# Design review: a minibinder for a putative pre-16S rRNA nuclease

The target is a putative pre-16S rRNA nuclease from Eubacteriales.

Target sequence: MRILALDYGSKTVGLAITDPLGIIVQPLKTIWREREGKLRKTVEEIQETCKEYQVEELVLGYPCHMDGSEGERVERVLAFQEMLQKKIELPIHLYDERLSTMEAEEILRENGVPKDRQKEVLDQVAAQVILEDYLRNREEG

Starting binder: HRTPVERQIMPSMLRRAAPLREDAFERQMRRVRRNGGDPAAARAVRERFGKAAEFLAGLFAEQ

Co-folded model of the target and the binder:
């Protein structure tokens, strides 16, 4: 079972993917876009990725705190989910992420990635963390 | 194709997979034992996780 995880960012979407058996997680790529609201080509590229890897399920990172302080980011993620669902007939699971960005930044620092290059991979590393946590908690649930 | 930064981080990201695979394997084996220890179920879990280990080894070899 191939699972694709998505980390939605302001000008990026980070992708991570499982092996065909849904056990090994690896970063896949970062999709760049010109502006935050310019998502049509981003969604098309995700759709193409789902076809290429025969993805059966998507996991979309969701801001873990439902307080009012992150309301706009939540709304953007939910709008992105709707855009995805219009083009992709696969289940999309929202996953409440506690540590994705901070853990991804720690990983990049430990690997000696210069600060001015970290944005190139940050979101796909965060997507991997999300997918790893999703798989662990799915088994316990 | 991976960028230079992506290639730089890949070994570290793949090293995360080994302990996570072992933890998942142990959890699934505990579930088999709780459900009566069916030998066919135990073999299926071992085979599935063995294939995952081979897949991971292949990814490391590509680095």
């Amino acid at each position: 079972m191939r699972i694709l995880a998505l980390d939605y960012g302001s000008k990026t979407v980070g992708l991570a993917i499982t092996d065909p058996l849904g056990i090994i997680v690896q970063p896949l790529k970062t999709i760049w876009r010109e502006r935050e609201g310019k998502l049509r080509k981003t969604v098309e590229e995700i759709q193409e990725t789902c076809k290429e890897y025969q993805v059966e399920e998507l996991v979309l990172g969701y801001p873990c705190h439902m307080d009012g302080s992150e309301g706009e980011r939540v709304e953007r993620v939910l709008a992105f989910q709707e855009m995805l669902q219009k083009k992709i007939e696969l289940p999309i699971h929202l996953y409440d992420e506690r540590l994705s960005t901070m853990e991804a930044e720690e990983i990049l620092r430990e690997n000696g990635v210069p600060k001015d290059r970290q944005k190139e991979v940050l979101d796909q590393v965060a997507a991997q963390v999300i997918l790893e946590d999703y798989l662990r908690n799915r088994e316990e649930g | 194709h991976r960028t230079p930064v992506e290639r730089q981080i890949m070994p570290s990201m793949l090293r995360r997979a080994a302990p996570l695979r072992e933890d998942a394997f142990e959890r699934q084996m505990r579930r088999v034992r709780r459900n009566g220890g069916d030998p066919a179920a135990a073999r299926a879990v071992r085979e599935r996780f063995g294939k995952a280990a081979e897949f991971l080894a292949g990814l490391f070899a590509e680095q």

All structures and binding effects here are computed predictions, with no experimental measurement behind them.

## Round 1: R21->Y / F55->Y

Binder R21, in helix 1, lies against target I23 and I24, while F55, in helix 2, rests on target D19, P20 and I24. The pair of mutations is predicted to improve binding, and this variant becomes the current lead.

Y55 keeps the ring contacts and adds a hydrogen bond to target Q26, a plausible source of the gain. Y21 only grazes the two isoleucines, and binder R48 lets go of target I23. Neither tyrosine can be credited alone.

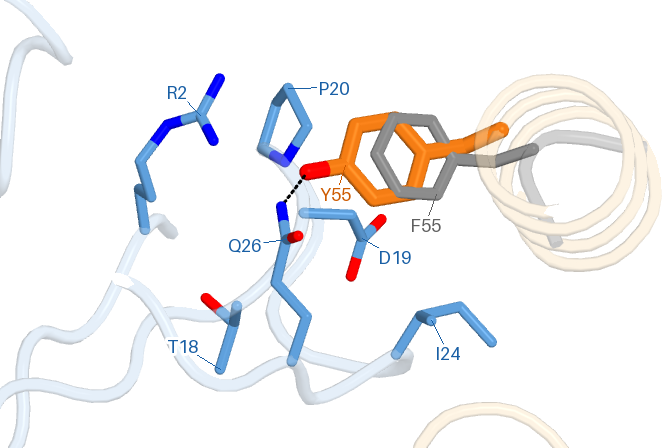
F55->Y beside target D19, P20, I24 and Q26, with the old side chain gray, the new one orange and target residues blue. Here and below, any dashes link polar atoms that lie close in one sampled model; a bond that most other predictions lack is treated as absent in the text.

## Round 2: L14->F / R16->E / Y55->L

In the current lead, L14 brushes target Q26, R16 forms a salt bridge with target E132, and Y55 holds its round 1 contacts. The predicted effect is strongly negative, so the lead stands.

The model cannot place this variant reliably. Glutamate at 16 would face another negative charge, and leucine at 55 lacks both ring and hydroxyl; either could be responsible.

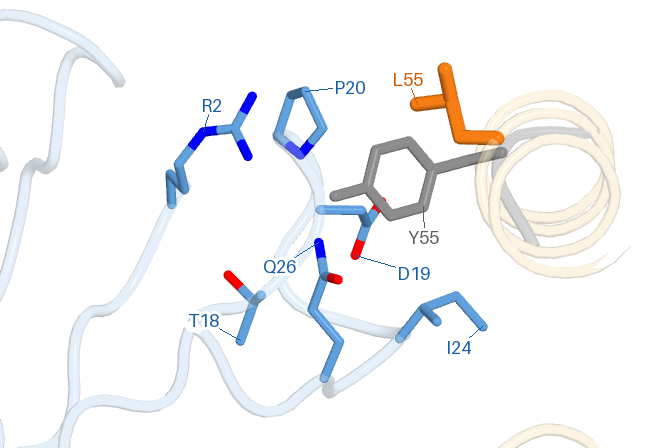
Y55->L laid onto the earlier pose, near target D19, P20, I24 and Q26.

## Round 3: L59->M

Binder L59, late in helix 2, sits against target Q26. With methionine there, the design is much less likely to bind, by the model, and L59 stays.

M59 reaches target I24 as well as Q26, but binder A52 loses I24 and binder R27 loses its salt bridge to target E139. The longer side chain may unsettle the fit, though the contacts hardly explain so large a drop.

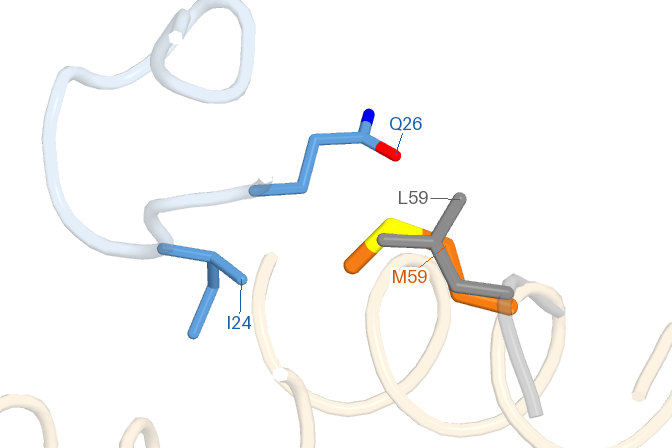
L59->M next to target I24 and Q26.

## Round 4: E6->A

Binder E6, early in helix 1, leans on target V121 and hydrogen bonds to Q124. Shortening it to alanine is predicted to impair binding severely, and the mutation is dropped.

No dependable complex emerges. Alanine offers neither the reach nor the hydrogen bond acceptor, which suggests that glutamate anchors this end of the helix.

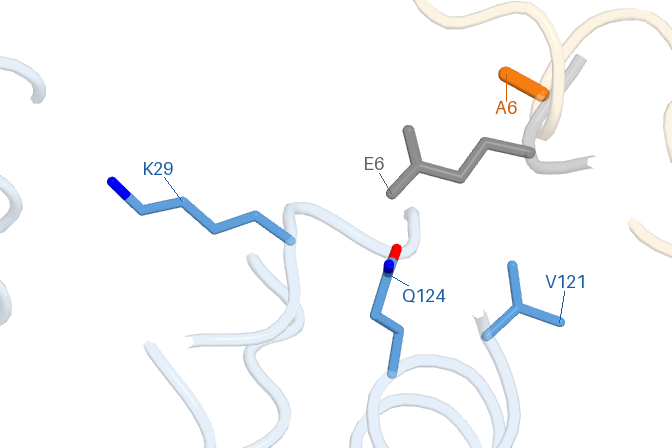
E6->A laid onto the earlier pose, near target K29, V121 and Q124.

## Round 5: Y55->R / L56->F / L59->F

These binder residues line one face of helix 2: Y55 meets target D19, P20, I24 and Q26, L56 meets I24, and L59 meets Q26. Together the mutations are predicted to be very harmful, and none is kept.

The binding mode becomes uncertain. Two bulky rings and a flexible cation probably fit this surface poorly, but their effects cannot be separated.

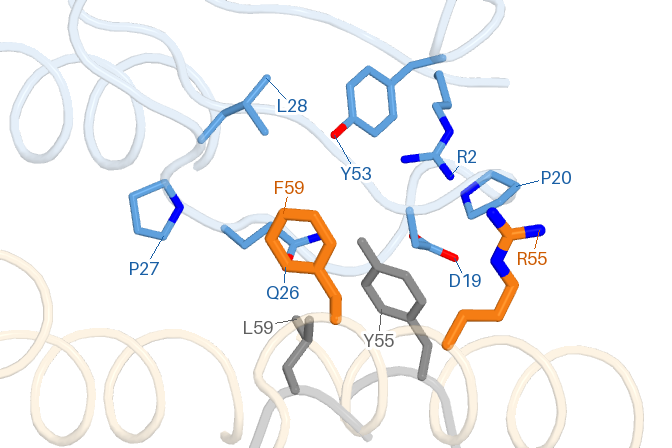
Y55->R and L59->F with target D19, P20, Q26 and P27.

## Round 6: V5->Q / M13->H / R31->K

Binder V5 nestles among target V113, R117 and V121. M13 contacts target P27, I107, V125 and Q128, and R31 just reaches target E139. The variant is far less likely to bind, by the model, leaving the lead unchanged.

Its position on the target is unresolved. A likely reason is that glutamine and histidine bring polar groups into largely nonpolar sites.

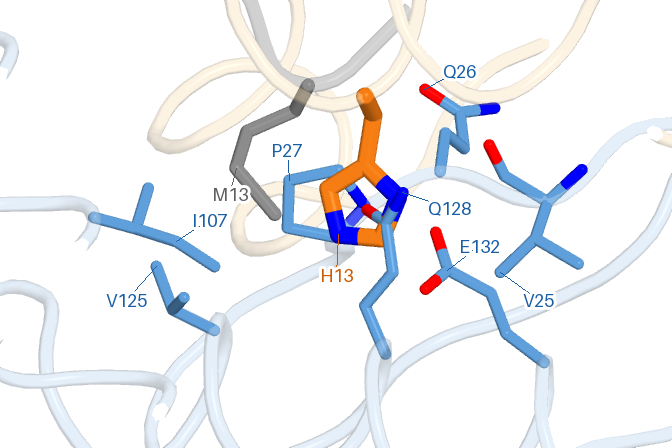
M13->H laid onto the earlier pose, among target P27, I107, V125 and Q128.

## Round 7: A17->L / K51->Q

Binder A17 sits against target I24, and K51, in helix 2, skims target L21. The predicted effect is negative and large, so both are retained.

Q51 settles against L21, but L17 makes only glancing contact with target I24, V25, Q128 and E132. Along helix 1, binder R2, V5 and M13 lose target Q26, V113 and P27, respectively. Leucine may be too big here and wedge the helix away.

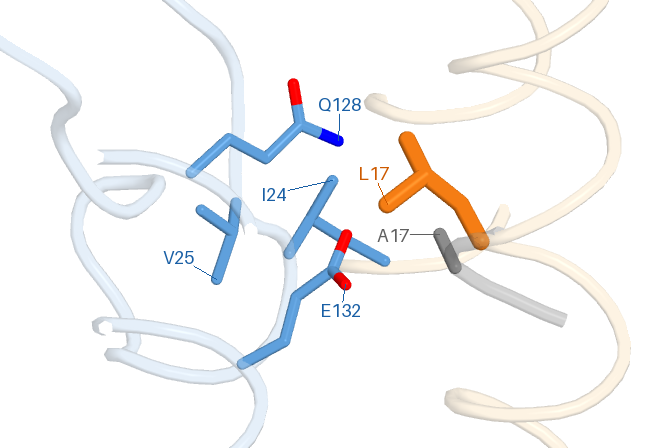
A17->L facing target I24, V25, Q128 and E132.

## Round 8: R16->Q

Binder R16 lies along target E132 and pairs with its charge. This single mutation is predicted to impair binding greatly and is discarded.

The model finds no convincing placement. Glutamine is polar but shorter and neutral, so arginine's reach and charge probably matter. That loss could also account for round 2.

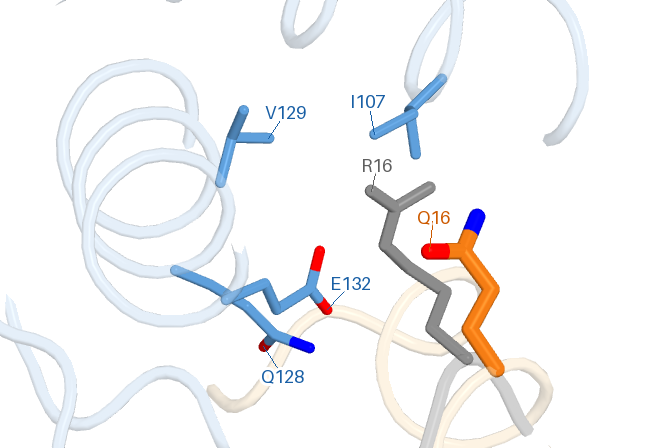
R16->Q laid onto the earlier pose, near target I107, Q128 and E132.

## Round 9: I9->E / R31->V

Binder I9 makes a hydrophobic contact with target V121, while R31 has only a marginal one with target E139. The combination is predicted to be highly harmful, and the lead holds.

No trustworthy structure of the complex results. The cost of burying a carboxylate against valine makes E9 the likelier cause, although it is not tested alone.

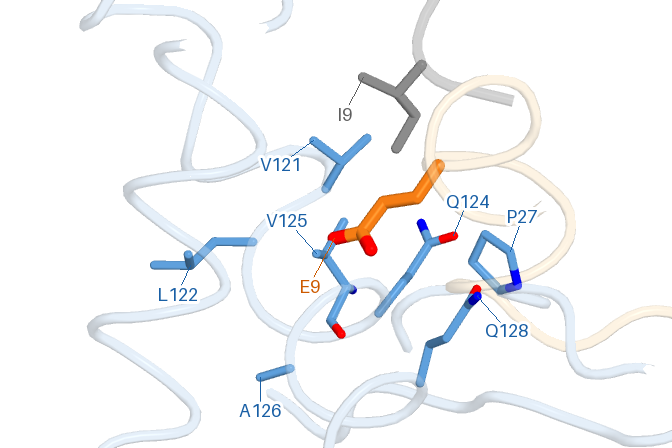
I9->E laid onto the earlier pose, near target V121, Q124 and V125.

## Round 10: Q8->F / I9->L / R16->K

Binder Q8 hydrogen bonds to the backbone of target N111, I9 touches target V121, and R16 pairs with target E132. By the model, the variant is much less likely to bind, and it is set aside.

The binder shifts: F8 meets target V113 and P114, L9 moves to target L108 and N111, and K16 finds no stable partner. Binder R2 also loses its hydrogen bonds to target Q26 and P27. The new hydrophobic contacts apparently cannot replace the original arrangement, and a positive charge at 16 does not preserve it.

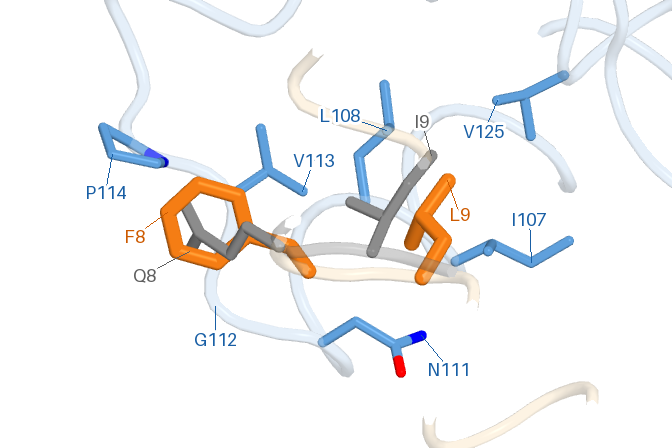
I9->L and Q8->F beside target L108, N111, V113 and P114.

## Round 11: A24->L

Binder A24, in helix 1, makes only faint contact with target E139. Leucine is predicted to improve binding substantially, and the variant becomes the current lead.

L24 spans target I23 and L135, apparently filling a hydrophobic gap that alanine leaves open. Nearby, binder L20 gains target L135 and binder D23 forms a salt bridge with target R136. Binder R27 trades its E139 salt bridge for hydrogen bonding to the target backbone around L135.

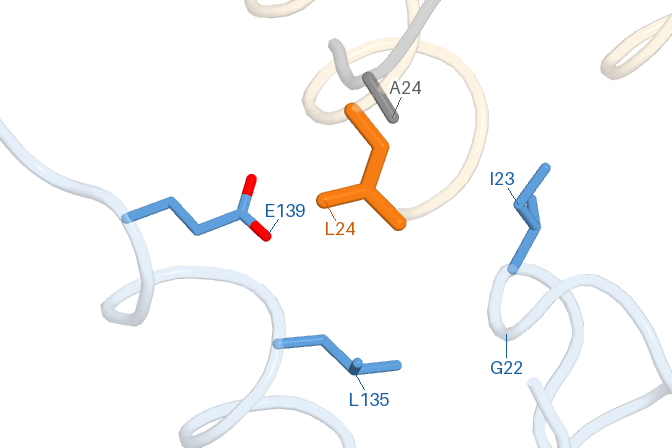
A24->L with target I23, L135 and E139.

## Round 12: M13->N / R48->W

Binder M13 fits against target P27, V125 and Q128, and R48, in helix 2, hydrogen bonds to the backbone of target L21. The predicted effect is sharply negative; neither mutation carries forward.

The model is unsure where the binder sits. As in round 6, a polar residue at 13 may fill the methionine's site badly, though the bulky tryptophan could contribute.

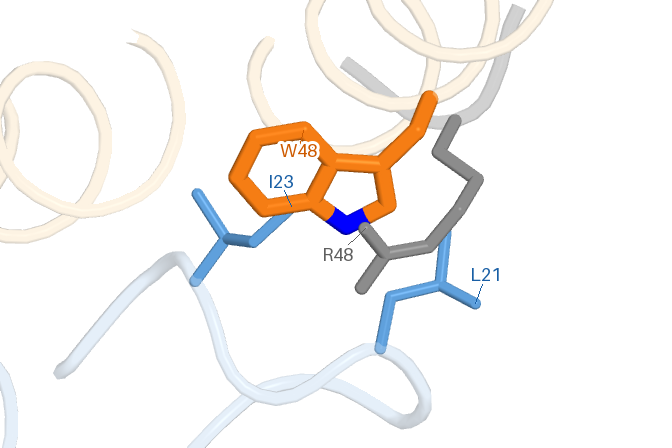
R48->W laid onto the earlier pose, near target L21 and I23.

## Round 13: V5->L / R27->A / K51->E

Binder V5 touches target V113, R117 and V121. R27 hydrogen bonds to the target backbone at L135, R136 and R138, and K51 grazes target L21. The set is predicted to be harmless but no help, so the lead stays.

L5 keeps valine's partners and adds target E120, A27 rests on target E139, and E51 lies against L21. Binder Q28 gains a hydrogen bond to E139, while E6 and L20 lose target V121 and L135, respectively. These positions seem tolerant, unless gains and losses cancel.

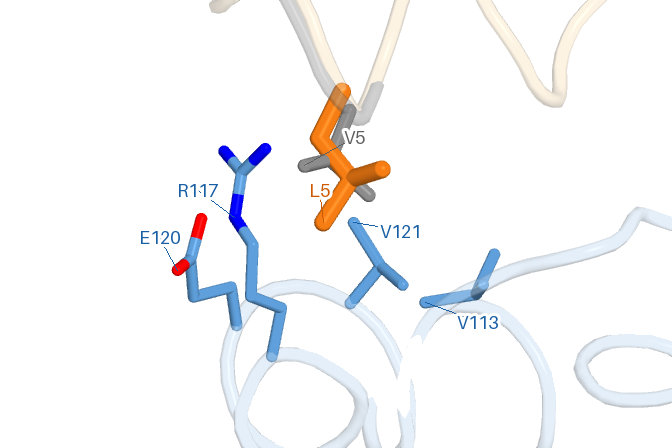
V5->L among target V113, R117, E120 and V121.

## Round 14: L24->H / Y55->F

Binder L24 bridges target I23 and L135. Y55 covers target D19, P20 and I24 and hydrogen bonds to the target's R2 and Q26. The variant is predicted to bind far less well and is not adopted.

H24 only brushes target G22 and I23, binder L20 loses target L135 and R136, and the salt bridge from binder D23 to R136 breaks. F55 keeps the ring contacts without the hydrogen bonds. Undoing round 11's hydrophobic fit is probably much of the cost, though the missing hydroxyl may add to it.

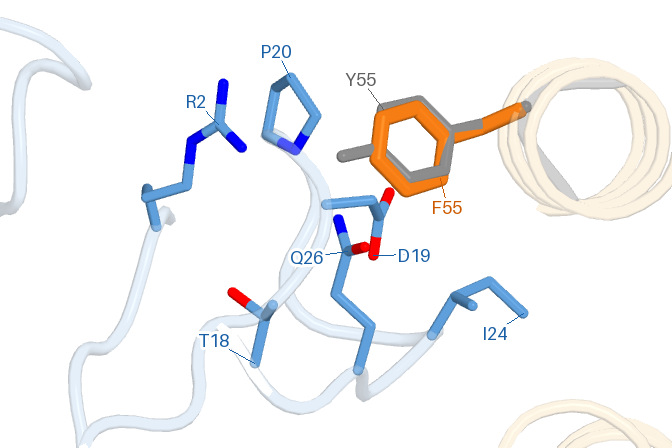
Y55->F beside target R2, D19, P20, I24 and Q26.

## Round 15: P19->R / E22->D / R27->A

All three lie in binder helix 1. P19 is at the fringe of target R136, E22 has no lasting target contact, and R27 bonds to the target backbone at L135, R136 and R138. The predicted effect is positive, making this the current lead.

The new residues contribute little directly: R19 grazes target R136, D22 stays free, and A27 skims target E139. Binder L20, Y21 and L24 gain target V25, I24 and E139, respectively, while A17 loses I24, L20 loses L135, and Y55 loses its hydrogen bond to Q26. Removing a mid-helix proline may let the helix settle better, but no variant isolates that.

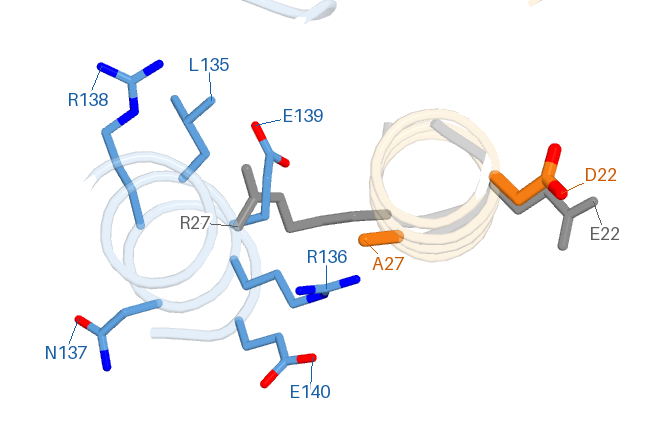
R27->A and E22->D with the target stretch from L135 to E140.

## Round 16: E6->R / R48->E / K51->Q

Binder E6 engages target V121 and Q124, R48 bonds to the backbone of target L21, and K51 lies against that leucine. These mutations are predicted to be very harmful, and the lead is unchanged.

No reliable binding mode is found. Given round 4, losing E6 is a sufficient explanation in principle, although the charge reversal at 48 could also hurt.

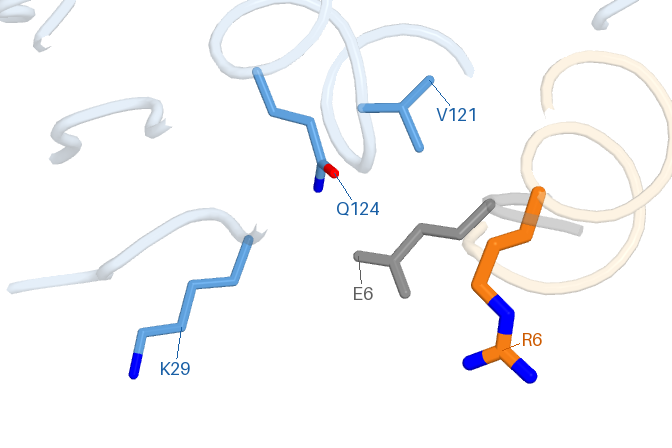
E6->R laid onto the earlier pose, near target K29, V121 and Q124.

## Round 17: F49->M

Binder F49, in helix 2, rests on target I23. With methionine, the design is about as likely to bind, by the model, and F49 remains.

M49 holds the same contact. Binder R48 gains side-chain contact with target L21 and I23, while binder Q28 loses its hydrogen bond to target E139. The site appears to need nonpolar bulk rather than a ring specifically.

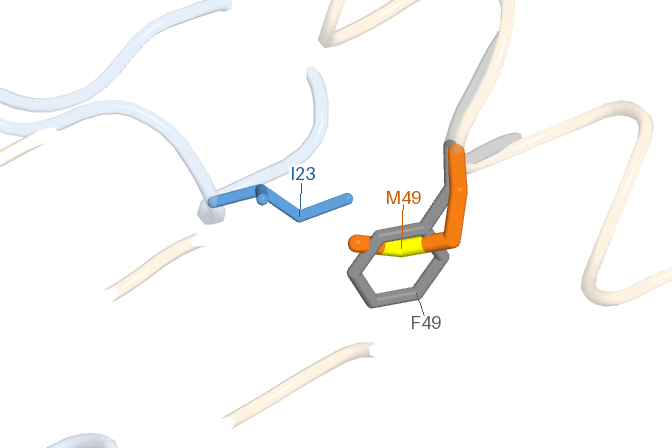
F49->M against target I23.

## Round 18: R2->Q / R48->V

Binder R2, in the N-terminal loop, hydrogen bonds to target Q26 and the P27 backbone. Binder R48 bonds to the backbone of target L21. The predicted effect is neutral, and the lead is kept.

Q2 has no persistent partner, and V48 only lightly touches target L21 and I23. These peripheral hydrogen bonds seem dispensable, perhaps because water can satisfy the same groups.

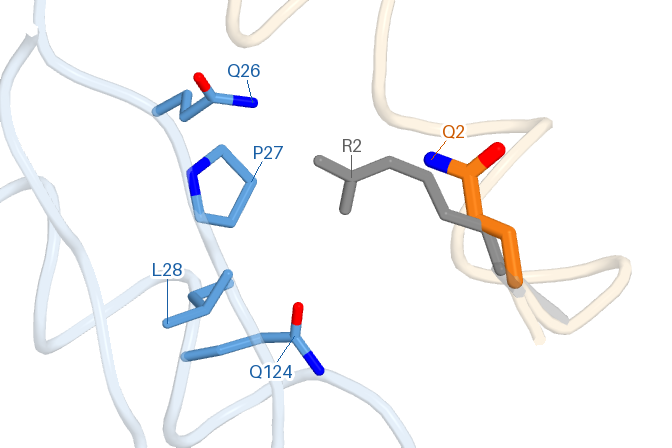
R2->Q near target Q26 and P27.

## Round 19: H1->Q / Y21->R / D23->Y

Binder H1 makes no regular target contact, Y21 lies on target I24, and D23 forms a salt bridge with target R136. The mutations are predicted to leave binding essentially unchanged and are not carried forward.

Q1 remains free, and R21 contacts target I23 and I24. Y23 lies against R136 and hydrogen bonds to target E140, perhaps offsetting the lost salt bridge, while binder L24 loses target L135. Tyrosine at 21 therefore looks optional.

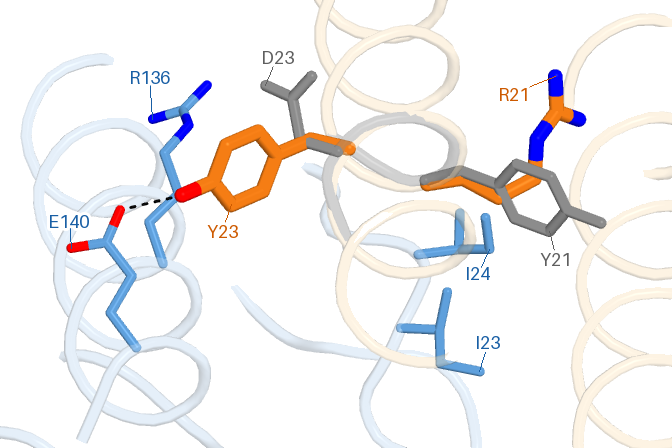
Y21->R and D23->Y with target I23, I24, R136 and E140.

## The final design and what the target favors

The best design is the round 15 lead, carrying P19->R / R21->Y / E22->D / A24->L / R27->A / F55->Y. Its interface is confidently modelled, and it is predicted to bind far better than the starting binder.

Final binder: HRTPVERQIMPSMLRRAARLYDDLFEAQMRRVRRNGGDPAAARAVRERFGKAAEYLAGLFAEQ

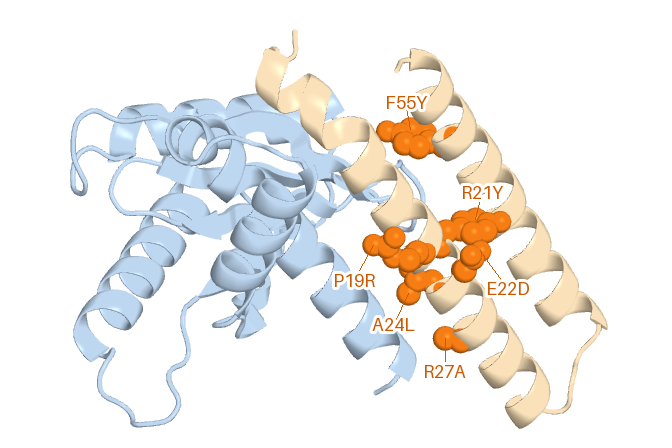
The final complex, with the target pale blue, the binder pale orange and side chains that differ from the start as orange spheres.

Along binder helix 1, the predictions favor glutamate at 6 against target V121 and Q124, arginine at 16 between target E103 and E132, and leucine at 24 across target I23 and L135. Each is supported by a single mutation. Combined mutations also point to nonpolar side chains at 5, 9 and 13, facing target V113, V121, V125 and P27, and to a small residue at 17.

On binder helix 2, they favor a hydrophobic face over the target's D19 to I24 loop: phenylalanine or methionine at 49, a ring at 55 and leucine at 56. Tyrosine at 55 appears in every improved design, although its hydrogen bond to target Q26 does not persist. At 59, beside Q26, leucine is clearly preferred to methionine.

Binder positions 1, 2, 21, 23, 27, 48 and 51 each accept at least one alternative. The predictions argue against replacing E6 or R16, putting polar groups in the hydrophobic sites, and adding bulk at 17 or 59, where side chains already meet the target. The largest predicted gain comes from enlarging a small residue that faces an unfilled nonpolar patch.